# Substitutions in a minibinder against an Activator of Hsp90 ATPase homologue

The target was the Activator of Hsp90 ATPase homologue 1/2-like C-terminal domain-containing protein from Micrococcaceae.

Target sequence: MPLIRKFADDSSGSVVLRWCFNVSADRLWNVLTGCQTLPLWLGTHRAGNLAVGSTVKIEHAEGYICESLIERIDPATALEMSWKFPEESESKVSWILRSVPIGAELVLTHLNISVDVTTYLAGWETHLTYLESVLLGAPRSMDQFWDLYREIYESLGDSPAPLP

Starting minibinder: MSSEEIIDAIVDLLGESTGVSPEELRRFLESFNEEELEELYEIVEEIKSGSPTRERAESVVDFFSRHGASDFRTKYKFVKIFMVLIRRAR

Structure prediction before any mutation:
Amino acid sequence: MPLIRKFADDSSGSVVLRWCFNVSADRLWNVLTGCQTLPLWLGTHRAGNLAVGSTVKIEHAEGYICESLIERIDPATALEMSWKFPEESESKVSWILRSVPIGAELVLTHLNISVDVTTYLAGWETHLTYLESVLLGAPRSMDQFWDLYREIYESLGDSPAPLP
Amino acid sequence: MSSEEIIDAIVDLLGESTGVSPEELRRFLESFNEEELEELYEIVEEIKSGSPTRERAESVVDFFSRHGASDFRTKYKFVKIFMVLIRRAR
Repeated sequence: MPLIRKFADDSSGSVVLRWCFNVSADRLWNVLTGCQTLPLWLGTHRAGNLAVGSTVKIEHAEGYICESLIERIDPATALEMSWKFPEESESKVSWILRSVPIGAELVLTHLNISVDVTTYLAGWETHLTYLESVLLGAPRSMDQFWDLYREIYESLGDSPAPLP
Repeated sequence: MSSEEIIDAIVDLLGESTGVSPEELRRFLESFNEEELEELYEIVEEIKSGSPTRERAESVVDFFSRHGASDFRTKYKFVKIFMVLIRRAR
């Protein structure tokens, strides 16, 4: 049971994805926040602790680092943080997890996006597809990232795309 | 135009706007063949002209997913750079 719902609103700069994973909330949390698993789906942890008031630095490309001030952390339940790439205004990302009968639900909310929200909607769906592959024990090759991103992005025309 | 001439033109159009050095931008562009560079140049010109943001974003995504020898992370950086440029042109 993969992606349930995705939504973007350009006028408010917001993106929301709701995704169900066939794993426990604890397992989802550990992979979501693990320094060893992050490079398999998001980027390389370079600095900072996962603690309120700490700034975490995740490198997505050589020298292209996202800085996130941790604002809330409740293990297996919630992570809220700022989101600051070079040349973008600071935005906010919220990760809310809960246990459900089939596993765990993740609601990812990204607010105050200063670039085209469709790029972030497609980007997050691509990253979460990679996260799911890690959770299932079969990590996708990063060589496939841009083909998947293109397919997702193009599917976001004026109509909702079918889920993969 | 030759690949070098196209690269020079792209660097001239973008260098002040990208936040990366002209040398880094040139190294990235050298991963493309002449036909790909011609397509990218057209994309850059349309961004500067203020063409519809969604159409230009789709062109950037399609171009970088299909072309260039650069690794995933280098493409990530430049996709992000182009998306900022598209927003600024509006």

All structures here were predicted, and every binding outcome was computed from them rather than measured.

## Asp62Glu and Tyr76Lys

This mutant was predicted to bind about as tightly as the starting design, which remained the reference. Glu62, in the binder's fourth helix, still lay near the like charge of target Glu154. In the fifth helix, Lys76 kept the tyrosine's hydrogen bonds to target His60 and His127 and its contact with Trp146, but lost Phe145. A long polar side chain apparently covered much of the ring's role.

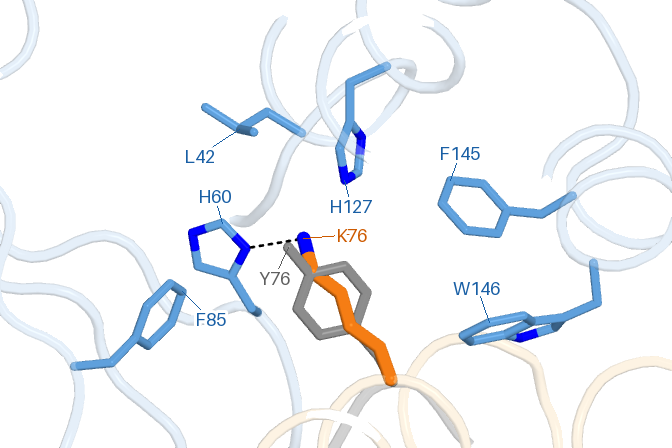
Tyr76Lys near target His60, His127, Phe145 and Trp146, with the old side chain gray, the new one orange and target residues blue. Each close-up shows one of several predicted models, with close polar atoms joined by dashes; only those that persist from model to model count as bonds in the text.

## Lys80Val

Lys80Val was predicted to weaken binding and was dropped. The lysine, in the fifth helix, had lain against target Tyr64 and Phe85, with a salt bridge to Glu88 and a hydrogen bond to Tyr120. The mutant could not be placed reliably, plausibly because a short, uncharged valine can supply neither polar interaction.

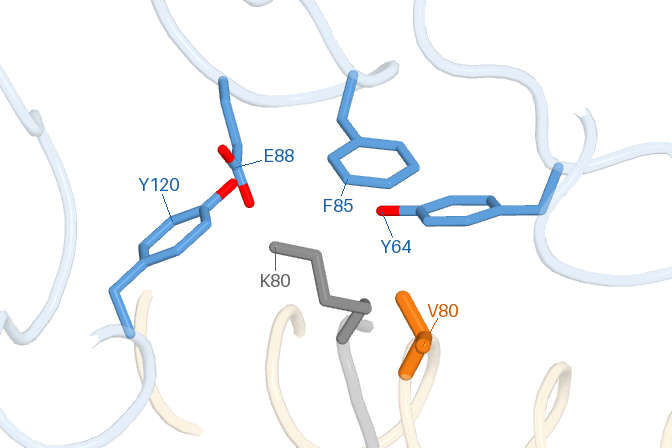
Lys80Val with target Tyr64, Phe85, Glu88 and Tyr120.

## Phe72Tyr and Lys80Arg

The pair left predicted binding essentially unchanged, and the reference stood. Tyr72, in the fifth helix, kept contact with target Met142 and Phe145 and the backbone hydrogen bond to Trp146, though it no longer rested against that tryptophan. Arg80, long and positive like lysine, reproduced all the old interactions.

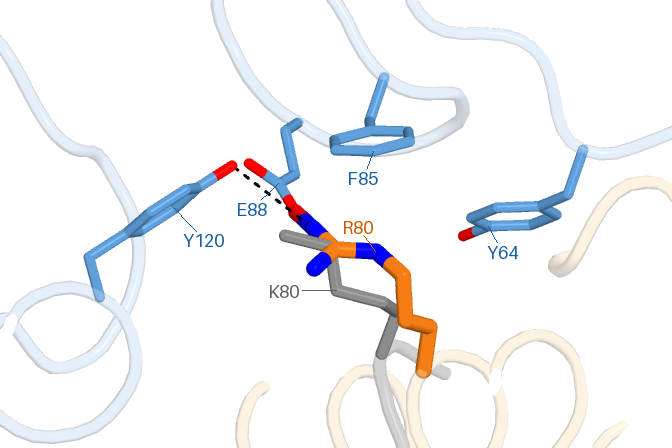
Lys80Arg with target Tyr64, Phe85, Glu88 and Tyr120.

## Arg66Met and Arg73His

By the model, this mutant was far less likely to bind, and it was discarded. Binder Arg66 had made no lasting contact with the target, whereas Arg73, in the fifth helix, had touched target Ala61. That made position 73 the likelier cause, but the substitutions came together and the mutant's docking was too uncertain to separate them.

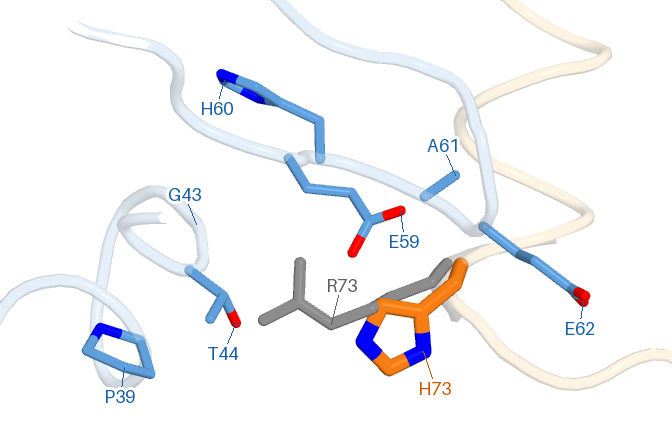
Arg73His, laid onto the earlier design's pose, near target Pro39, Gly43, His60 and Ala61.

## Ala57Asn

Ala57Asn was predicted to strengthen binding and became the reference. The alanine, in the fourth helix, had only grazed target Tyr153, while the longer, polar asparagine hydrogen-bonded to Asp116 in a target loop. Elsewhere, binder Arg73 gained hydrogen bonds to the target backbone at Pro39 and Leu42, and Lys77 met target Ala61, so the benefit may not have been purely local.

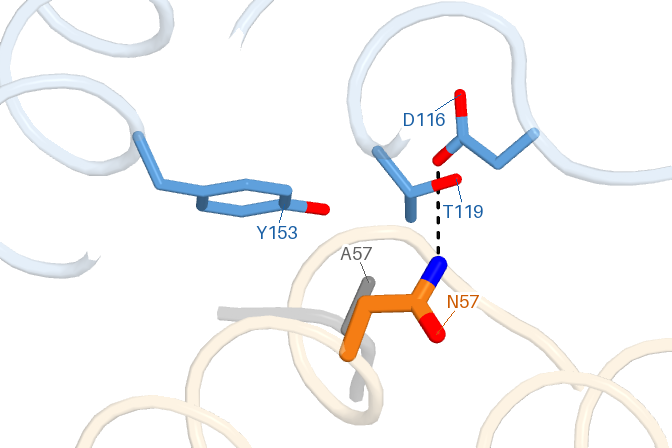
Ala57Asn with target Asp116, Thr119 and Tyr153.

## Arg73Thr

A large predicted weakening followed Arg73Thr, which was not kept. In the reference, the arginine touched target Ala61 and hydrogen-bonded to the backbone of Pro39, Leu42 and His60. The mutant had no dependable docked position. Threonine, like histidine earlier, lacks the reach and the guanidinium group that suit arginine to backbone carbonyls, which probably mattered here.

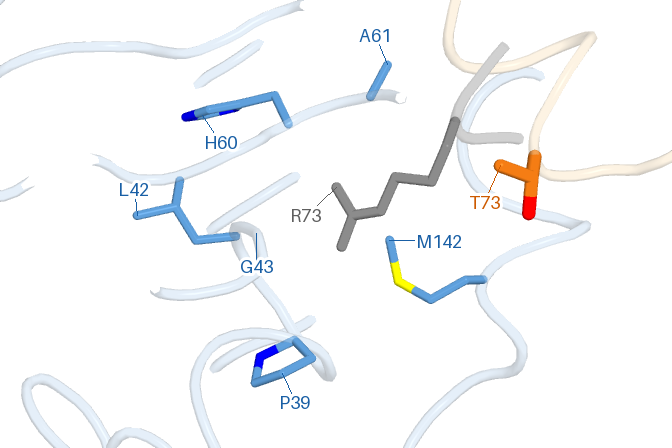
Arg73Thr near target Pro39, Leu42, His60 and Ala61.

## Glu58Leu

Predicted binding held level with Glu58Leu, so the glutamate stayed. Both side chains leaned from the fourth helix onto target Tyr153. Leucine also touched Glu154, while binder Arg73 lost contact with target Ala61. The negative charge at position 58 seemed dispensable.

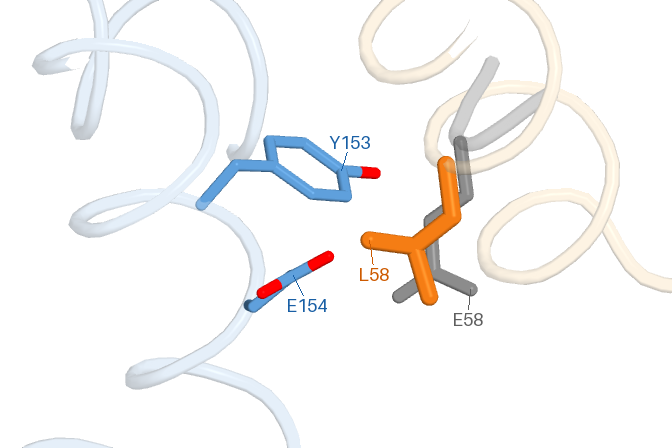
Glu58Leu with target Tyr153 and Glu154.

## Val61Ile

The Val61Ile mutant was predicted to bind much more tightly, and it became the reference, carrying Asn57 with it. Valine, in the fourth helix, had touched target Tyr149 and Arg150. Isoleucine kept both and reached Tyr153, a contact valine had made in the starting design but no longer made in the reference. The extra carbon probably filled this helical surface more snugly, outweighing binder Lys77's lost contact with target Ala61.

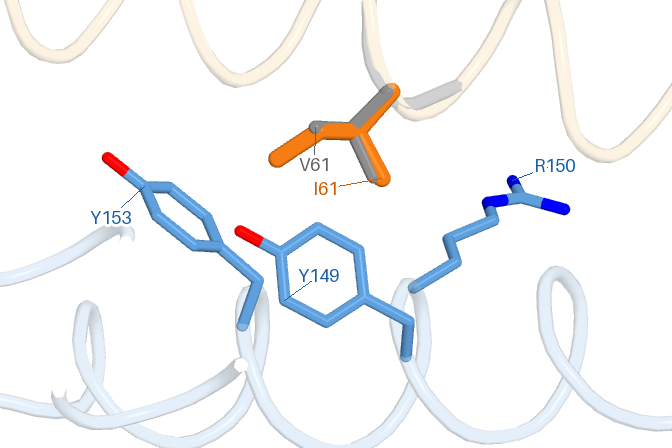
Val61Ile with target Tyr149, Arg150 and Tyr153.

## Phe72Tyr

On its own, Phe72Tyr made no appreciable difference to predicted binding and was set aside. Either ring lay against target Met142, Phe145 and Trp146, and the backbone hydrogen bond to Trp146 persisted. The added hydroxyl found no partner on the target.

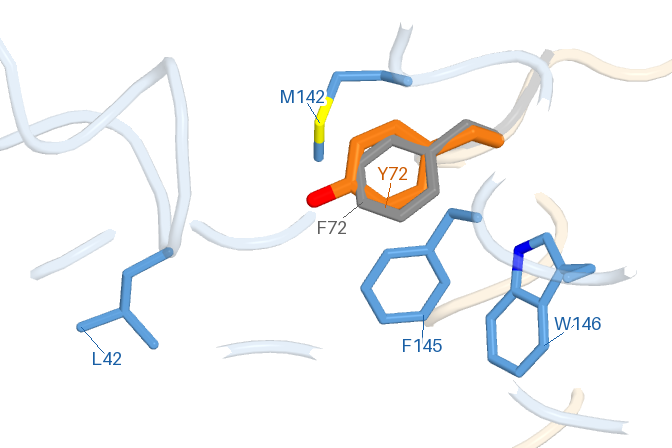
Phe72Tyr with target Leu42, Met142, Phe145 and Trp146.

## Phe72Tyr and Met83Phe

Together these were predicted to strengthen binding, and both entered the reference. Tyr72 kept its backbone hydrogen bond but lost its packing against target Trp146. Phe83, in the fifth helix, met target Thr119 and Tyr149, just as methionine had. Since Phe72Tyr alone had been neutral, the gain probably came from Met83Phe. The partners were unchanged, but a broad, rigid ring may have fitted them better than a flexible chain.

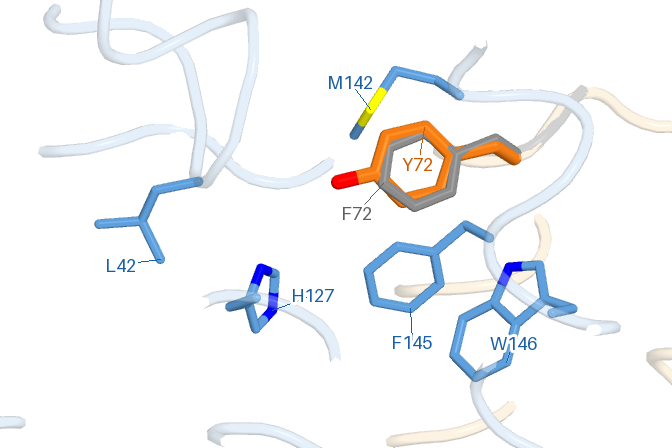
Phe72Tyr with target His127, Met142, Phe145 and Trp146.

## Lys80Glu

The model made this mutant less likely to bind, and Lys80 stayed. Glutamate still touched target Tyr64 but lost Phe85 and the hydrogen bond to Tyr120. In place of the salt bridge, it set a negative charge beside Glu88, presumably repelling it. Binder Arg87 also lost its salt bridge to target Asp10.

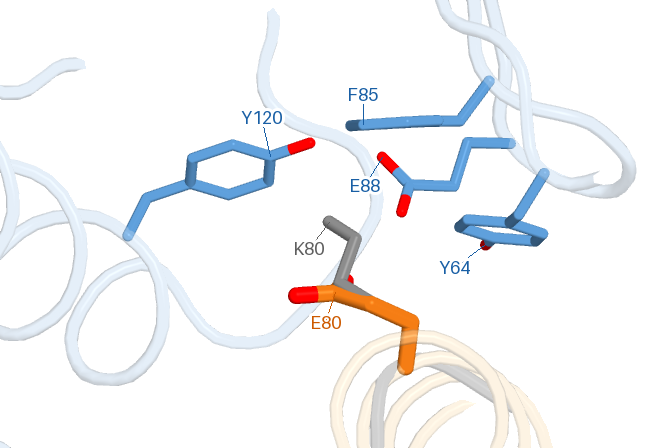
Lys80Glu with target Tyr64, Phe85, Glu88 and Tyr120.

## Arg66Lys

Arg66Lys neither strengthened nor weakened predicted binding and was not adopted. Neither side chain engaged the target persistently from this fourth-helix position, and the charge was conserved.

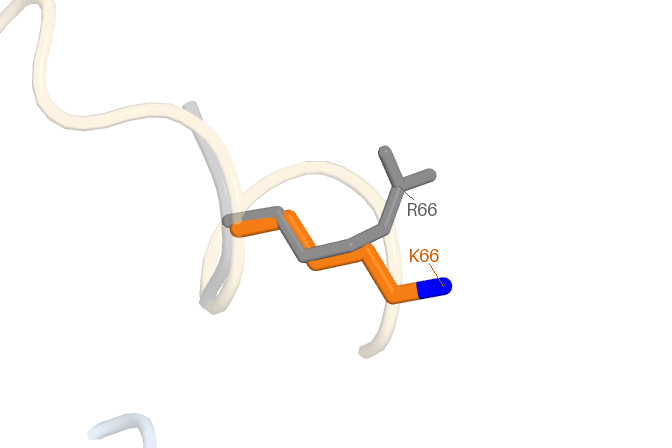
Arg66Lys, with no target residue close enough to be drawn.

## Tyr76Trp

With Tyr76Trp, the binder was predicted to bind far more weakly, so tyrosine was retained. Tryptophan kept target Phe145 and Trp146 and added Tyr149, but gave up the hydrogen bonds and packing with His60 and His127. The loss spread along the binder: Tyr72 and Lys75 lost their interactions with target Trp146, and Lys80 its hydrogen bond to Tyr120. New contacts from binder Phe64 and Lys77 did not compensate. Since lysine had kept the histidine bonds and been tolerated, those bonds probably mattered more than aromatic bulk.

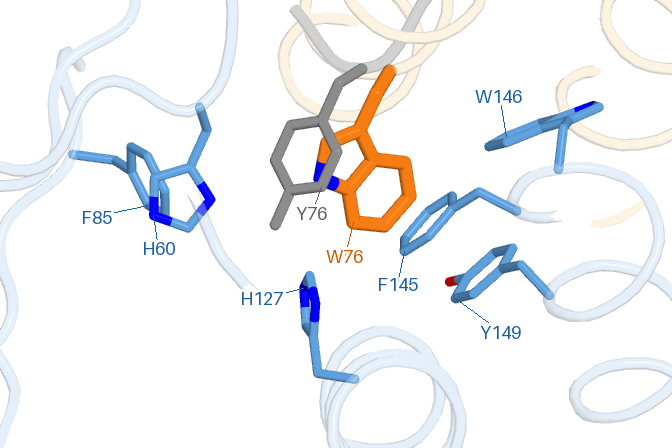
Tyr76Trp with target His60, His127, Phe145, Trp146 and Tyr149.

## Arg54Glu and Lys80Asp

This combination was predicted to weaken binding and was rejected. Arg54, in the fourth helix, had rested on target Tyr153, whereas glutamate only brushed it and Thr118. Asp80 hydrogen-bonded to target Tyr64 but lost Phe85 and Tyr120 and faced the like charge of Glu88. New salt bridges from binder Arg87 and Arg90 to target Asp116 and Asp10, respectively, were not enough. The result echoed Lys80Glu, although either substitution could have contributed.

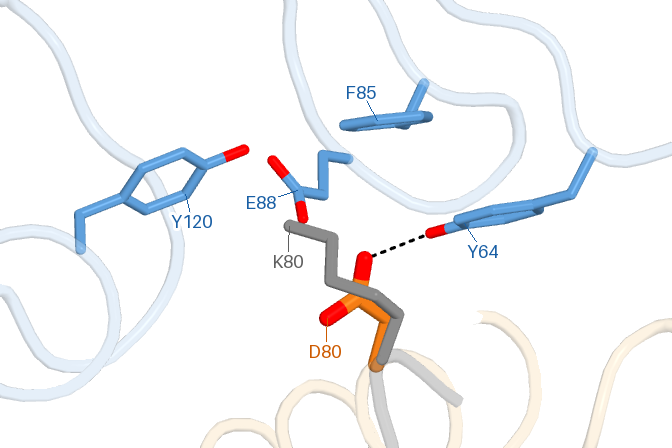
Lys80Asp with target Tyr64, Phe85, Glu88 and Tyr120.

## Lys75Trp

Weaker binding was predicted for Lys75Trp, leaving the reference unchanged. The lysine had lain against target Trp146 from the fifth helix, but the new ring hardly reached it. Binder Ser65 gained a hydrogen bond to target Asp147 and Arg87 a salt bridge to Asp116, without recovering the loss. A flexible chain seemed to fit beside Trp146 better than a bulky indole.

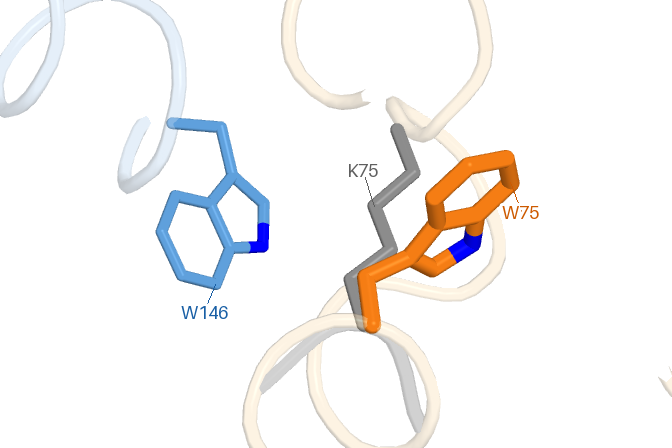
Lys75Trp with target Trp146.

## Arg66Lys and Lys80Arg

This mutant was about as likely to bind as the reference, by the model, and was not carried forward. Lys66 came near the like charge of target Arg150. Arg80 preserved the Glu88 salt bridge and the Tyr64 contact, lost Phe85, and touched Tyr120 without hydrogen-bonding to it. Binder Val84 also drew away from target Glu87. Keeping the salt bridge may have been what made the exchange tolerable.

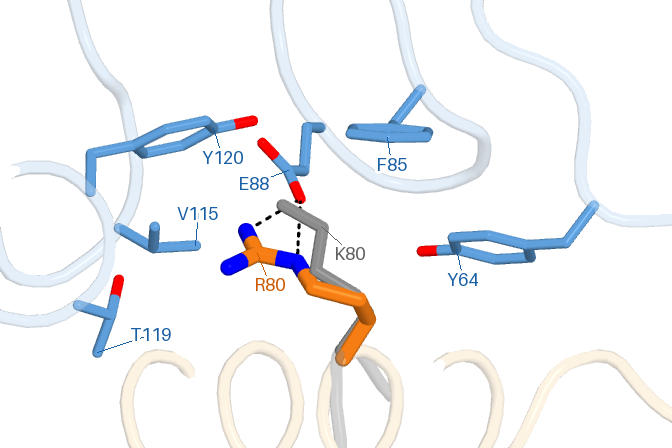
Lys80Arg with target Tyr64, Phe85, Glu88 and Tyr120.

## The final design and the target's preferences

The best design carried Ala57Asn, Val61Ile, Phe72Tyr and Met83Phe. It was predicted to bind far more tightly than the start, with a confidently modelled interface.

Final sequence: MSSEEIIDAIVDLLGESTGVSPEELRRFLESFNEEELEELYEIVEEIKSGSPTRERNESVIDFFSRHGASDYRTKYKFVKIFFVLIRRAR

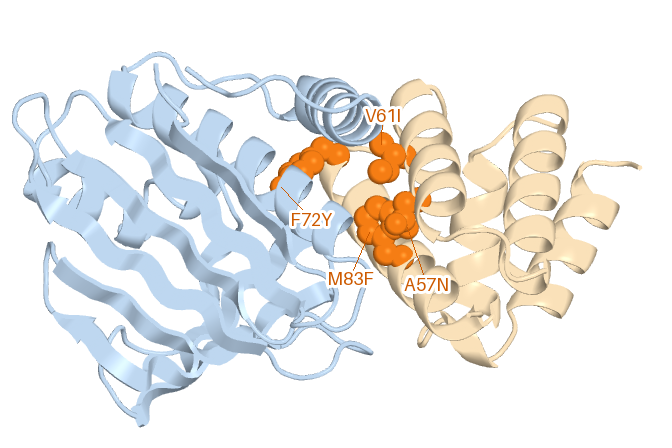
The final complex, with the target pale blue, the binder pale orange and the side chains that differ from the start as orange spheres.

The predictions favored close hydrophobic packing from the binder's fourth and fifth helices: isoleucine at 61 against target Tyr149, Arg150 and Tyr153, and probably phenylalanine at 83 against Thr119 and Tyr149. Either phenylalanine or tyrosine served at 72, beside target Met142 and Phe145. Asparagine was preferred to alanine at 57, although its hydrogen-bond partner shifted from target Asp116 to Tyr153 in the final model, so no single bond clearly explained it.

Around that packing, the models favored long side chains with polar tips: arginine at 73 to reach the target backbone near His60, a residue such as tyrosine at 76 to bond with target His60 and His127, and lysine or arginine at 80 to pair with target Glu88. Binder positions 58, 62 and 66 tolerated some change without predicted benefit. The predictions argued against shortening the side chain at 73, putting a small or acidic residue at 80, and placing tryptophan at 75 or 76.